Antibody recognition of an arginine-rich surface on SdhE

The antibody Fv in this study covers a patch of helix and loop on the FAD assembly factor SdhE of Shewanella oneidensis. Here a tryptophan lies among several arginines, followed by a short nonpolar stretch, and an acidic segment from further along the chain completes the surface.

Target sequence: MELMNIARVRWACRRGMLELDVLFQPFVDNVYQDLSDEDKVLFIRLLECEDPELFAWFMGHEVCPDPELARMVVQVRGRAAP

Starting Fv, numbered sequentially along each chain: VH: QVQLQESGPGLVKPSETLSLTCTVSGFSAKEGMWHWVRQAPGKGLEWLGVIFFSGETVYNTPFTSRLTISVDTSKNQFSLKLSSVTAADTAVYYCARQYSHYLDHWGQGTLVTVSS VL: EIVLTQSPDFQSVTPKEKVTITCRASQSVRSSLHWYQQKPDQSPKLLIKHISKLASGIPSRFSGSGSGTDFTLTINSLEAEDAATYYCQQNYDPPLTFGQGTKLEIK

A model of the two together, with the target as the first chain:
């Protein structure tokens, strides 16, 4: 998968749900550029998921069934939390 | 039951500032991402801009020098100011809420006519 | 800026017919392509989100398909109330852009 530039990734993080925005914005601003190319691809794949699914995963209501995306959920939650 | 309602003058003189307010019900204006979209009579939809949770704004290129979008959390409203208007700014103006990457709630629209 | 081009601009159709409207993007919008319905003198209404997912309350005769740059809105067995203008919209890259619209009228 070809990598998006960071400005495009940052735009994809703006989704109209505050609960997700407060997690994604710090992650893209402070962590994303230091990720491996493989993990950057995983983050981009995560951003393509539906907001209700993302919300359920990040709030701990459900576990993401994809092991790679589940690992990325943990990384975003642990590094973006206040 | 999120509801959006535009209000403001329906007639604005050329060179003056068009000022509109969108009143938000059933949702907190400080927690939303708010858009303005317009539609000239008989024409398609044209995106004007958005304001984010942070107060940061992004405007469509033709409007960057004339457009201001802001939020008044105490009144649960957001607003649009478009300066130096001409007849080309005659349109129905819509406010809208973003959810995910689409606009899930729209106001009823308000016609603004720019005429002497 | 990503340009969305719809086809046709206008179509006069008979009830019960299948209607297909296309939207082509000037570059990939991945899954960030949505459809709106605008009836005369009304505001736009979300119809289909993320290419193919029906918005709440939208009848199953509407469907969406496509990927990347080429997208299709289909109305199976058109009803008189479907007379409206339909817009595709992308939010993959700012500015948000809409197609020019496709107006459907009932014969």
């Amino acid at each position: 998968m070809e990598l998006m530039n960071i400005a495009r990734v940052r735009w994809a993080c703006r989704r109209g749900m505050l609960e997700l925005d407060v997690l994604f914005q710090p992650f893209v601003d402070n962590v994303y550029q230091d990720l491996s190319d493989e993990d950057k691809v995983l983050f981009i794949r995560l951003l393509e998921c539906e907001d209700p699914e993302l919300f359920a995963w990040f709030m701990g209501h459900e576990v993401c069934p994809d092991p790679e995306l589940a690992r990325m959920v943990v990384q975003v939650r642990g590094r973006a939390a206040p | 039951q999120v509801q959006l309602q535009e209000s403001g003058p329906g007639l604005v003189k050329p060179s003056e500032t068009l000022s509109l307010t969108c009143t938000v019900s059933g949702f907190s204006a400080k927690e939303g991402m708010w858009h303005w979209v317009r539609q000239a009579p008989g024409k398609g939809l044209e995106w004007l801009g958005v304001i984010f949770f942070s107060g940061e704004t992004v405007y469509n290129t033709p409007f960057t020098s004339r457009l201001t979008i802001s939020v008044d959390t105490s009144k649960n409203q957001f607003s649009l100011k478009l300066s130096s208007v001409t007849a080309a700014d005659t349109a129905v103006y819509y406010c809208a809420r973003q959810y995910s990457h689409y606009l899930d709630h729209w106001g009823q629209g308000t016609l603004v006519t720019v005429s002497s | 800026e990503i340009v969305l081009t719809q086809s046709p601009d206008f179509q006069s159709v008979t009830p019960k017919e299948k209607v297909t409207i296309t939207c082509r993007a000037s570059q990939s919008v991945r899954s960030s392509l949505h459809w709106y319905q605008q009836k005369p003198d009304q505001s736009p209404k979300l119809l289909i989100k993320h290419i193919s997912k029906l918005a709440s309350g939208i009848p199953s005769r509407f469907s969406g398909s496509g990927s990347g740059t080429d997208f299709t809105l289909t109305i199976n067995s058109l009803e008189a109330e479907d007379a409206a203008t339909y817009y595709c919209q992308q939010n993959y890259d700012p500015p948000l852009t809409f197609g020019q619209g496709t107006k459907l009228e009932i014969k």

All structures are computed, and the effect of each edit is inferred from prediction rather than measured. Each candidate is made from the baseline, the best design so far.

Relative to the starting baseline, light-chain tyrosine 92 to phenylalanine makes the predicted interaction neither stronger nor weaker. Either CDR-L3 ring rests against target Met4 and Arg8, although a backbone hydrogen bond to Arg8 disappears. The hydroxyl seems dispensable, but tyrosine stays.

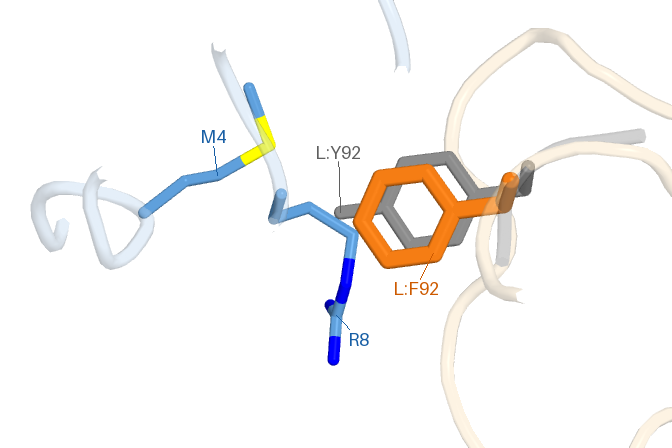
Light-chain tyrosine 92 to phenylalanine, with the old side chain gray, the new one orange, and target Met4 and Arg8 blue. Only one of the repeated predictions is pictured each time, with dashes for its possible hydrogen bonds; the description keeps to bonds found in a majority of the models.

Carrying heavy-chain methionine 33 to threonine, the candidate is impaired in predicted binding. This CDR-H1 methionine lies across target Arg14, Arg15 and Gly16, whereas threonine only grazes Gly16. Lost reach is the likely cost, and the edit is dropped.

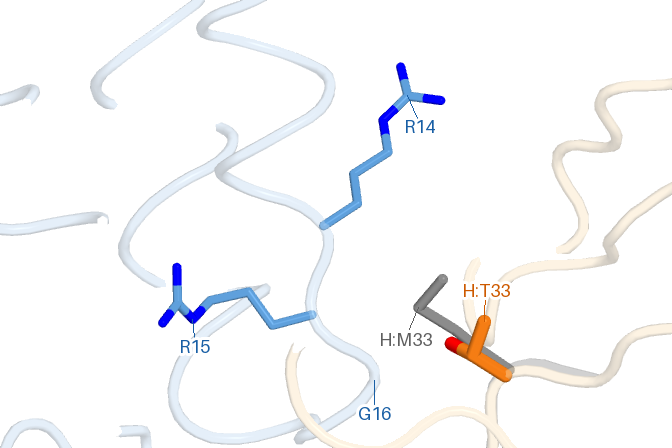
Heavy-chain methionine 33 to threonine, with target Arg14, Arg15 and Gly16.

When heavy-chain methionine 33 to aspartate is introduced, modelled binding is weakened. Aspartate hydrogen-bonds to the target's Gly16 backbone, but gives up methionine's packing and brings a like charge near target Asp21. Both probably count against it, and methionine remains.

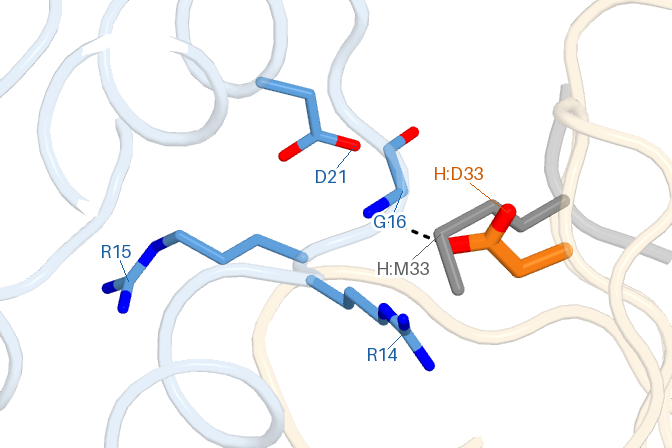
Heavy-chain methionine 33 to aspartate, with target Arg14, Arg15, Gly16 and Asp21.

Light-chain aspartate 93 to glutamate is predicted to leave binding unchanged. The CDR-L3 aspartate sits against target Arg8, while glutamate merely brushes Arg8 and Trp11. That packing appears to matter little, and the baseline stands.

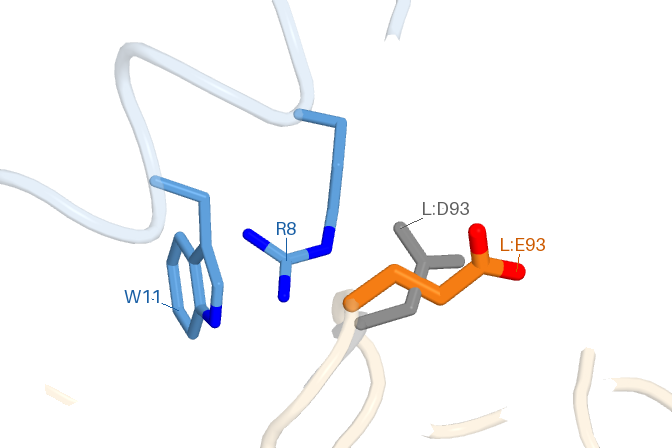
Light-chain aspartate 93 to glutamate, with target Arg8 and Trp11.

With heavy-chain histidine 101 to asparagine, computed affinity comes out behind the baseline. The CDR-H3 histidine hydrogen-bonds to the backbone of target Ala12; asparagine makes no lasting contact, and neighbouring heavy-chain Ser100 loses its backbone bond to target Arg15. Histidine may anchor the loop, and is retained.

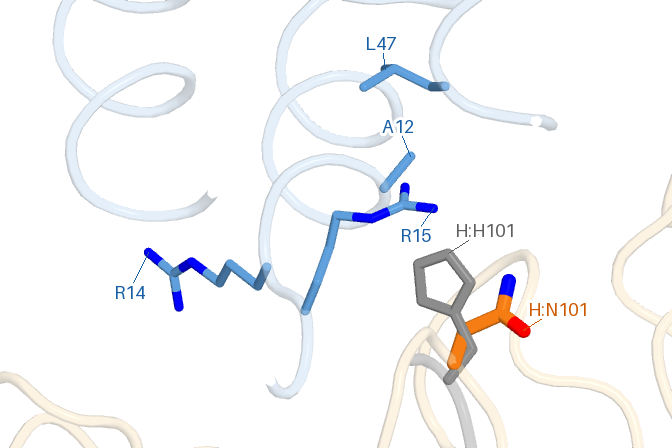
Heavy-chain histidine 101 to asparagine, with target Ala12, Arg14, Arg15 and Leu47.

Together, heavy-chain phenylalanine 52 to aspartate and serine 54 to asparagine are predicted to be affinity-neutral. In CDR-H2, ring packing against target Trp11 and Arg14 gives way to a salt bridge with Arg14, while asparagine adds a hydrogen bond to target Gln25. Gains and losses may cancel, and neither edit is kept.

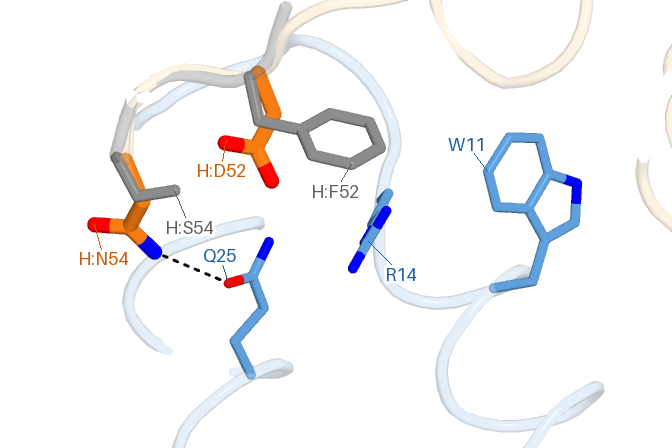
Heavy-chain phenylalanine 52 to aspartate and serine 54 to asparagine, with target Trp11, Arg14 and Gln25.

Heavy-chain phenylalanine 53 to histidine makes the modelled interaction no stronger or weaker. The CDR-H2 phenylalanine covers target Gly16, Met17, Leu18 and Asp21. Histidine keeps Leu18 and Asp21 and hydrogen-bonds to the latter, perhaps compensating for lost coverage. The baseline stays.

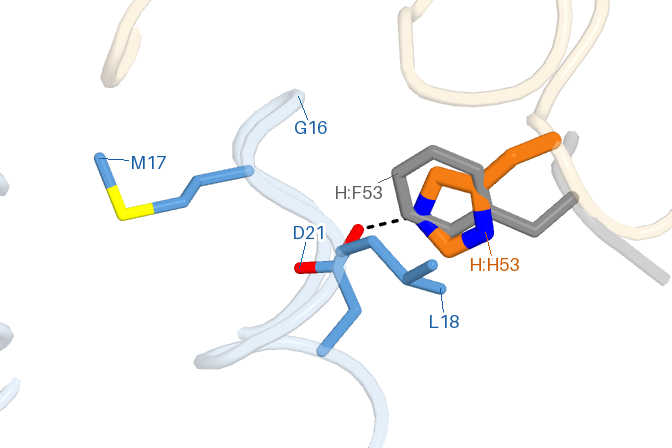
Heavy-chain phenylalanine 53 to histidine, with target Gly16, Met17, Leu18 and Asp21.

Carrying heavy-chain glutamate 31 to aspartate and histidine 101 to asparagine, the candidate is impaired in predicted binding. Either CDR-H1 acid only skims the target near Leu18, while asparagine again forfeits the bond to target Ala12. Its earlier result alone makes asparagine the likelier cause, and both edits are discarded.

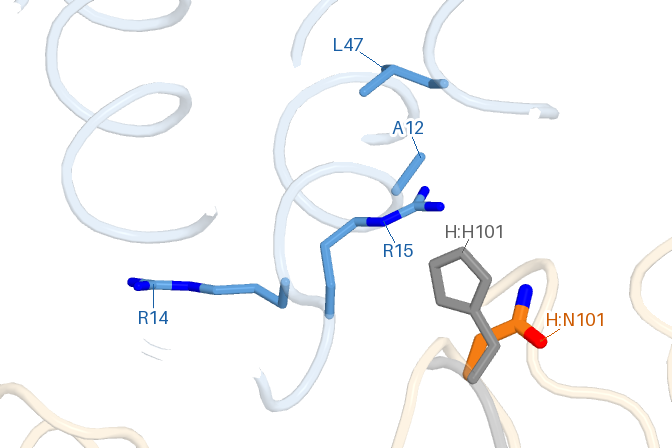
Heavy-chain histidine 101 to asparagine in the paired candidate, with target Ala12, Arg14, Arg15 and Leu47.

When heavy-chain phenylalanine 52 to glutamate is introduced, computed binding is essentially unchanged. Glutamate forms a salt bridge with target Arg14 and a hydrogen bond to Gln25, but loses the ring's contact with Trp11. This apparently even trade is not adopted.

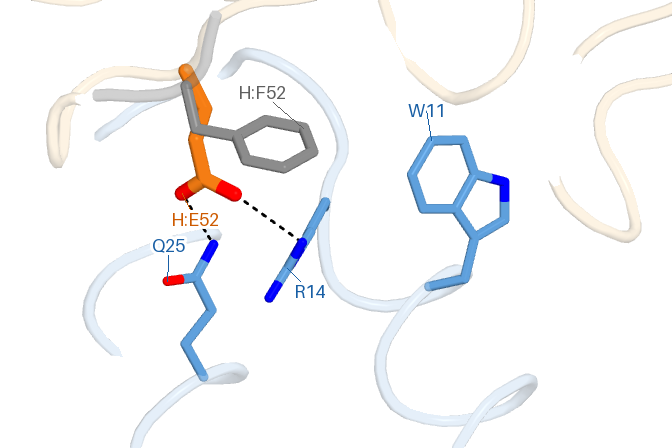
Heavy-chain phenylalanine 52 to glutamate, with target Trp11, Arg14 and Gln25.

Heavy-chain phenylalanine 52 to aspartate with valine 58 to aspartate is predicted to give a better binder. Both CDR-H2 aspartates form salt bridges with target Arg14, and position 58 keeps its contact with target Trp11. Heavy-chain Phe53 also shifts from target Gly16 and Met17 toward Val22 and Gln25, as it does in some neutral candidates. Surrounding the arginine with carboxylates plausibly explains the gain, though neither edit is tested alone. This candidate becomes the baseline.

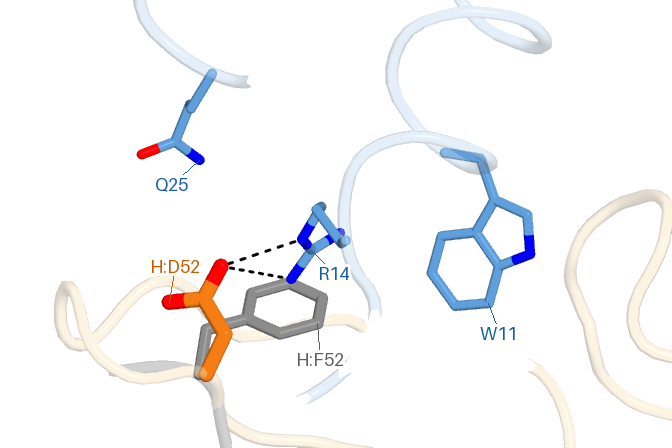
Heavy-chain phenylalanine 52 to aspartate, with target Trp11, Arg14 and Gln25.

With heavy-chain glutamate 31 to lysine, predicted affinity comes out even with the new baseline. Either side chain leans on target Leu18, suggesting that charge matters little here. Heavy-chain Glu56 loses its salt bridge to target Arg14 without evident cost. The edit is not kept.

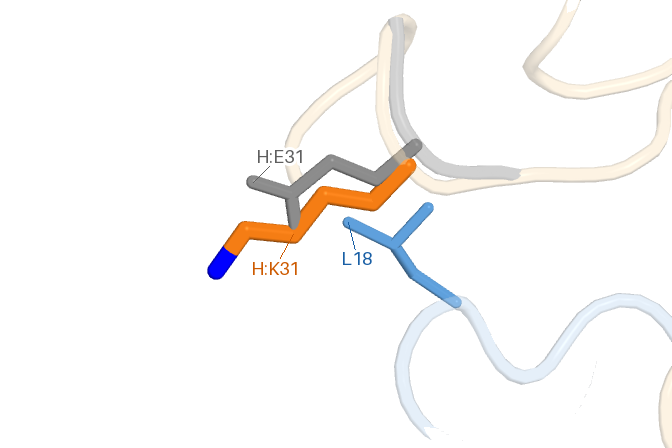
Heavy-chain glutamate 31 to lysine, with target Leu18.

Together, heavy-chain phenylalanine 53 to leucine and histidine 101 to phenylalanine are predicted to reduce affinity sharply. Leucine picks up target Gly16 but lets go of Val22 and Gln25. The new phenylalanine touches target Ala12 and Arg15 but cannot hydrogen-bond to them as histidine does. Either loss may contribute, and the pair is rejected.

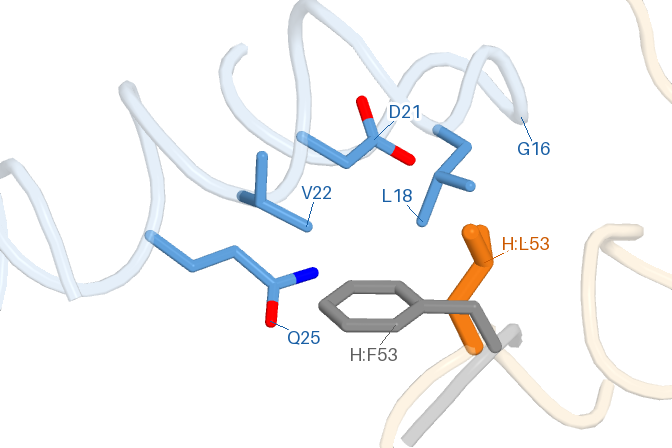
Heavy-chain phenylalanine 53 to leucine, with target Gly16, Leu18, Asp21, Val22 and Gln25.

Heavy-chain phenylalanine 53 to tyrosine with tyrosine 99 to arginine makes the modelled interaction weaker. The new tyrosine hydrogen-bonds to target Asp21 but leaves Val22 and Gln25. In CDR-H3, arginine scarcely reaches target Asp51, where the old ring lies against both Met17 and Asp51. Lost packing at either position could be responsible, and the baseline holds.

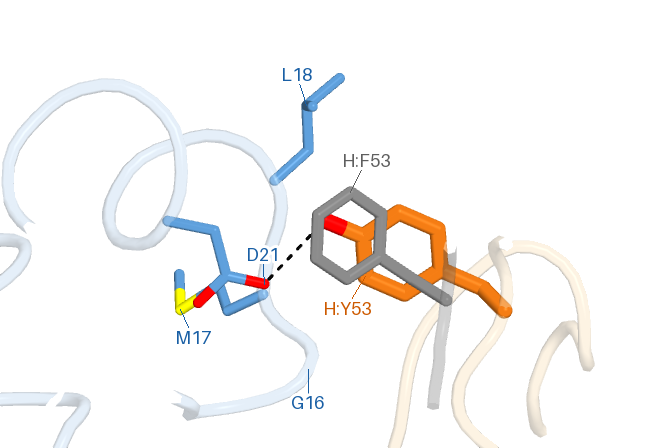
Heavy-chain phenylalanine 53 to tyrosine, the old binder superimposed on the new pose, with target Gly16, Met17, Leu18 and Asp21.

Carrying light-chain asparagine 91 to glycine, the candidate is slightly improved in predicted binding. This CDR-L3 position loses its side-chain contacts with target Trp11 but keeps its backbone hydrogen bond. Heavy-chain Met33 and His101 now meet the tryptophan in place of heavy-chain Val50 and Asp58, so the freed space may let it settle differently. The edit joins the baseline.

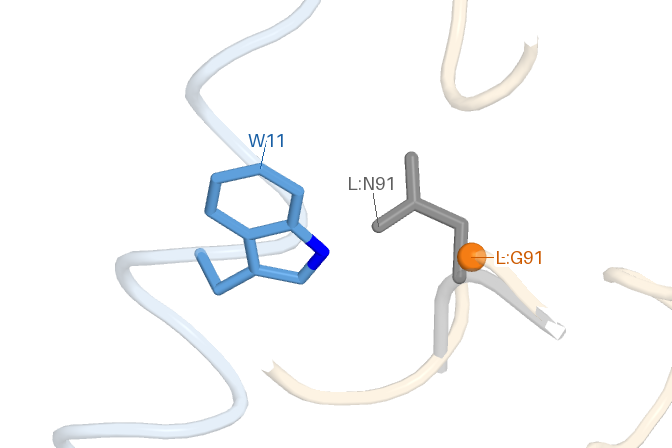
Light-chain asparagine 91 to glycine, with target Trp11.

When heavy-chain serine 100 to glutamate is introduced, computed binding improves slightly. The backbone bond to target Arg15 persists, and the longer side chain lies against target Glu50 and Asp51, hydrogen-bonding to the latter's backbone. These gains apparently just outweigh repulsion among the acids, and the edit is carried forward.

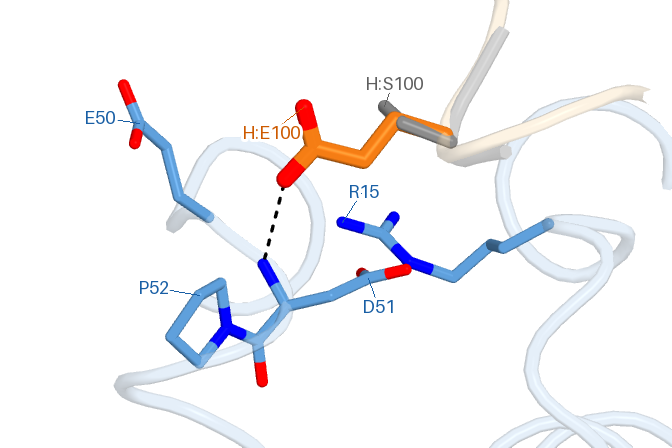
Heavy-chain serine 100 to glutamate, with target Arg15, Glu50, Asp51 and Pro52.

Heavy-chain phenylalanine 53 to alanine with tyrosine 99 to glutamate is predicted to give a poorer binder. Alanine all but abandons the target helix from Leu18 to Gln25, and glutamate loses target Met17 and Asp51. Removing the rings probably explains the decline, though their shares cannot be separated. Both rings stay.

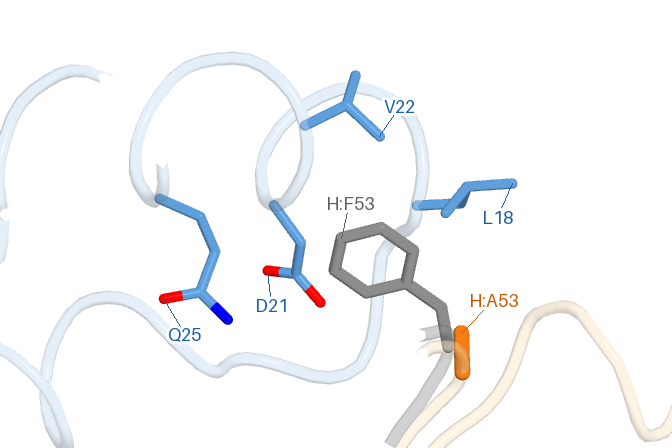
Heavy-chain phenylalanine 53 to alanine, with target Leu18, Asp21, Val22 and Gln25.

With heavy-chain histidine 101 to valine, predicted affinity comes out far behind the baseline. Histidine here presses against target Trp11 and Ala12 and hydrogen-bonds to the backbone of Trp11 and Arg14. Valine instead meets target Arg15 through packing and a bond between backbones, which seemingly cannot replace the polar ring. Histidine remains.

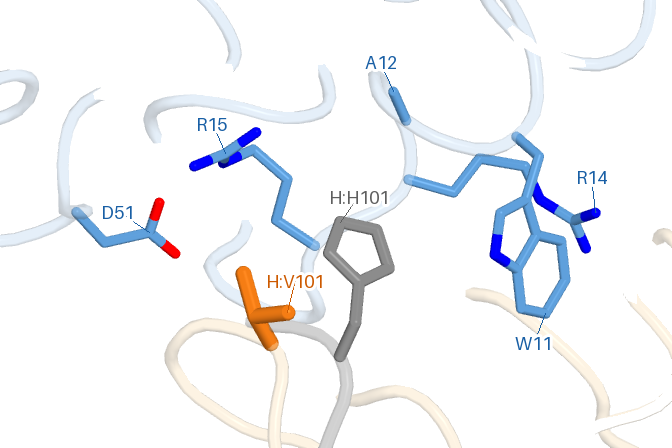
Heavy-chain histidine 101 to valine, with target Trp11, Ala12, Arg14, Arg15 and Asp51.

Heavy-chain glutamate 56 to tryptophan is predicted to be affinity-reducing. The CDR-H2 glutamate forms salt bridges with target Arg10 and Arg14, whereas tryptophan offers only packing against Trp11 and Arg14. Charge appears to suit this basic patch better than bulk, and the edit is dropped.

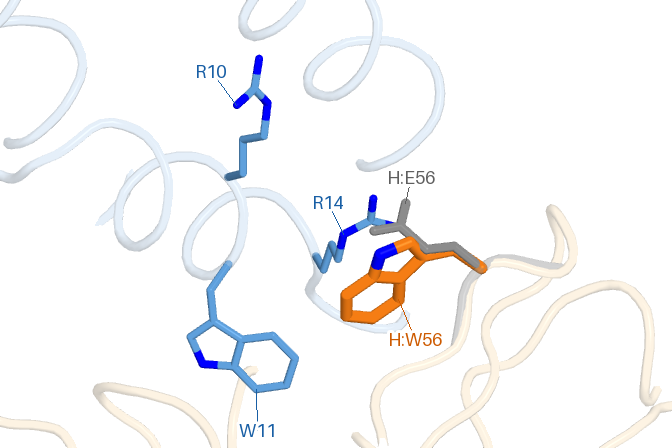
Heavy-chain glutamate 56 to tryptophan, with target Arg10, Trp11 and Arg14.

The best design overall carries heavy-chain Asp52, Asp58 and Glu100 with light-chain Gly91. Its interface is confidently modelled, and it is predicted to bind far better than the starting Fv.

Final sequence: VH: QVQLQESGPGLVKPSETLSLTCTVSGFSAKEGMWHWVRQAPGKGLEWLGVIDFSGETDYNTPFTSRLTISVDTSKNQFSLKLSSVTAADTAVYYCARQYEHYLDHWGQGTLVTVSS VL: EIVLTQSPDFQSVTPKEKVTITCRASQSVRSSLHWYQQKPDQSPKLLIKHISKLASGIPSRFSGSGSGTDFTLTINSLEAEDAATYYCQQGYDPPLTFGQGTKLEIK

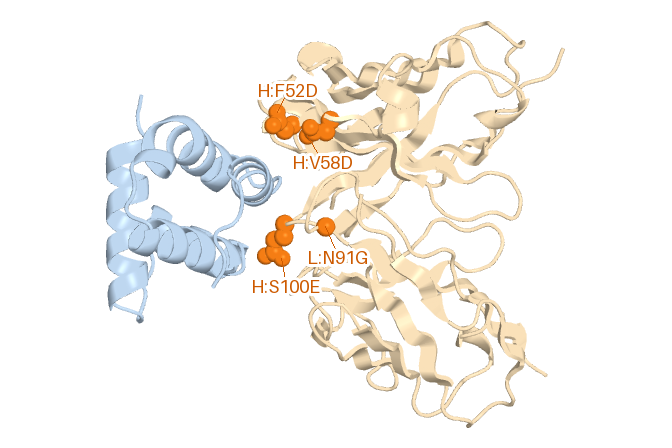
The final complex, with the target pale blue, the binder pale orange and the side chains that differ from the start as orange spheres.

The predictions favor a binder organized around target Trp11 and Arg14. Acids at heavy-chain positions 52, 56 and 58 surround the arginine. The tryptophan is enclosed by heavy-chain Met33 and His101 and light-chain Pro94 and Leu96, with a slight preference for glycine at light-chain 91. Heavy-chain 101 is best served by histidine, whose side chain bonds to the target backbone, and heavy-chain 33 by the long, nonpolar methionine. Glutamate at heavy-chain 100 adds a little, and rings at heavy-chain 53 and 99 appear useful, although that evidence comes mostly from paired edits.

The predictions disfavor asparagine or nonpolar replacements at heavy-chain 101, short polar residues at heavy-chain 33, tryptophan in place of the acid at heavy-chain 56, and stripping the rings from heavy-chain 53 and 99 together. Heavy-chain 31 and light-chain 92 and 93 tolerate the single edits tried but gain nothing from them.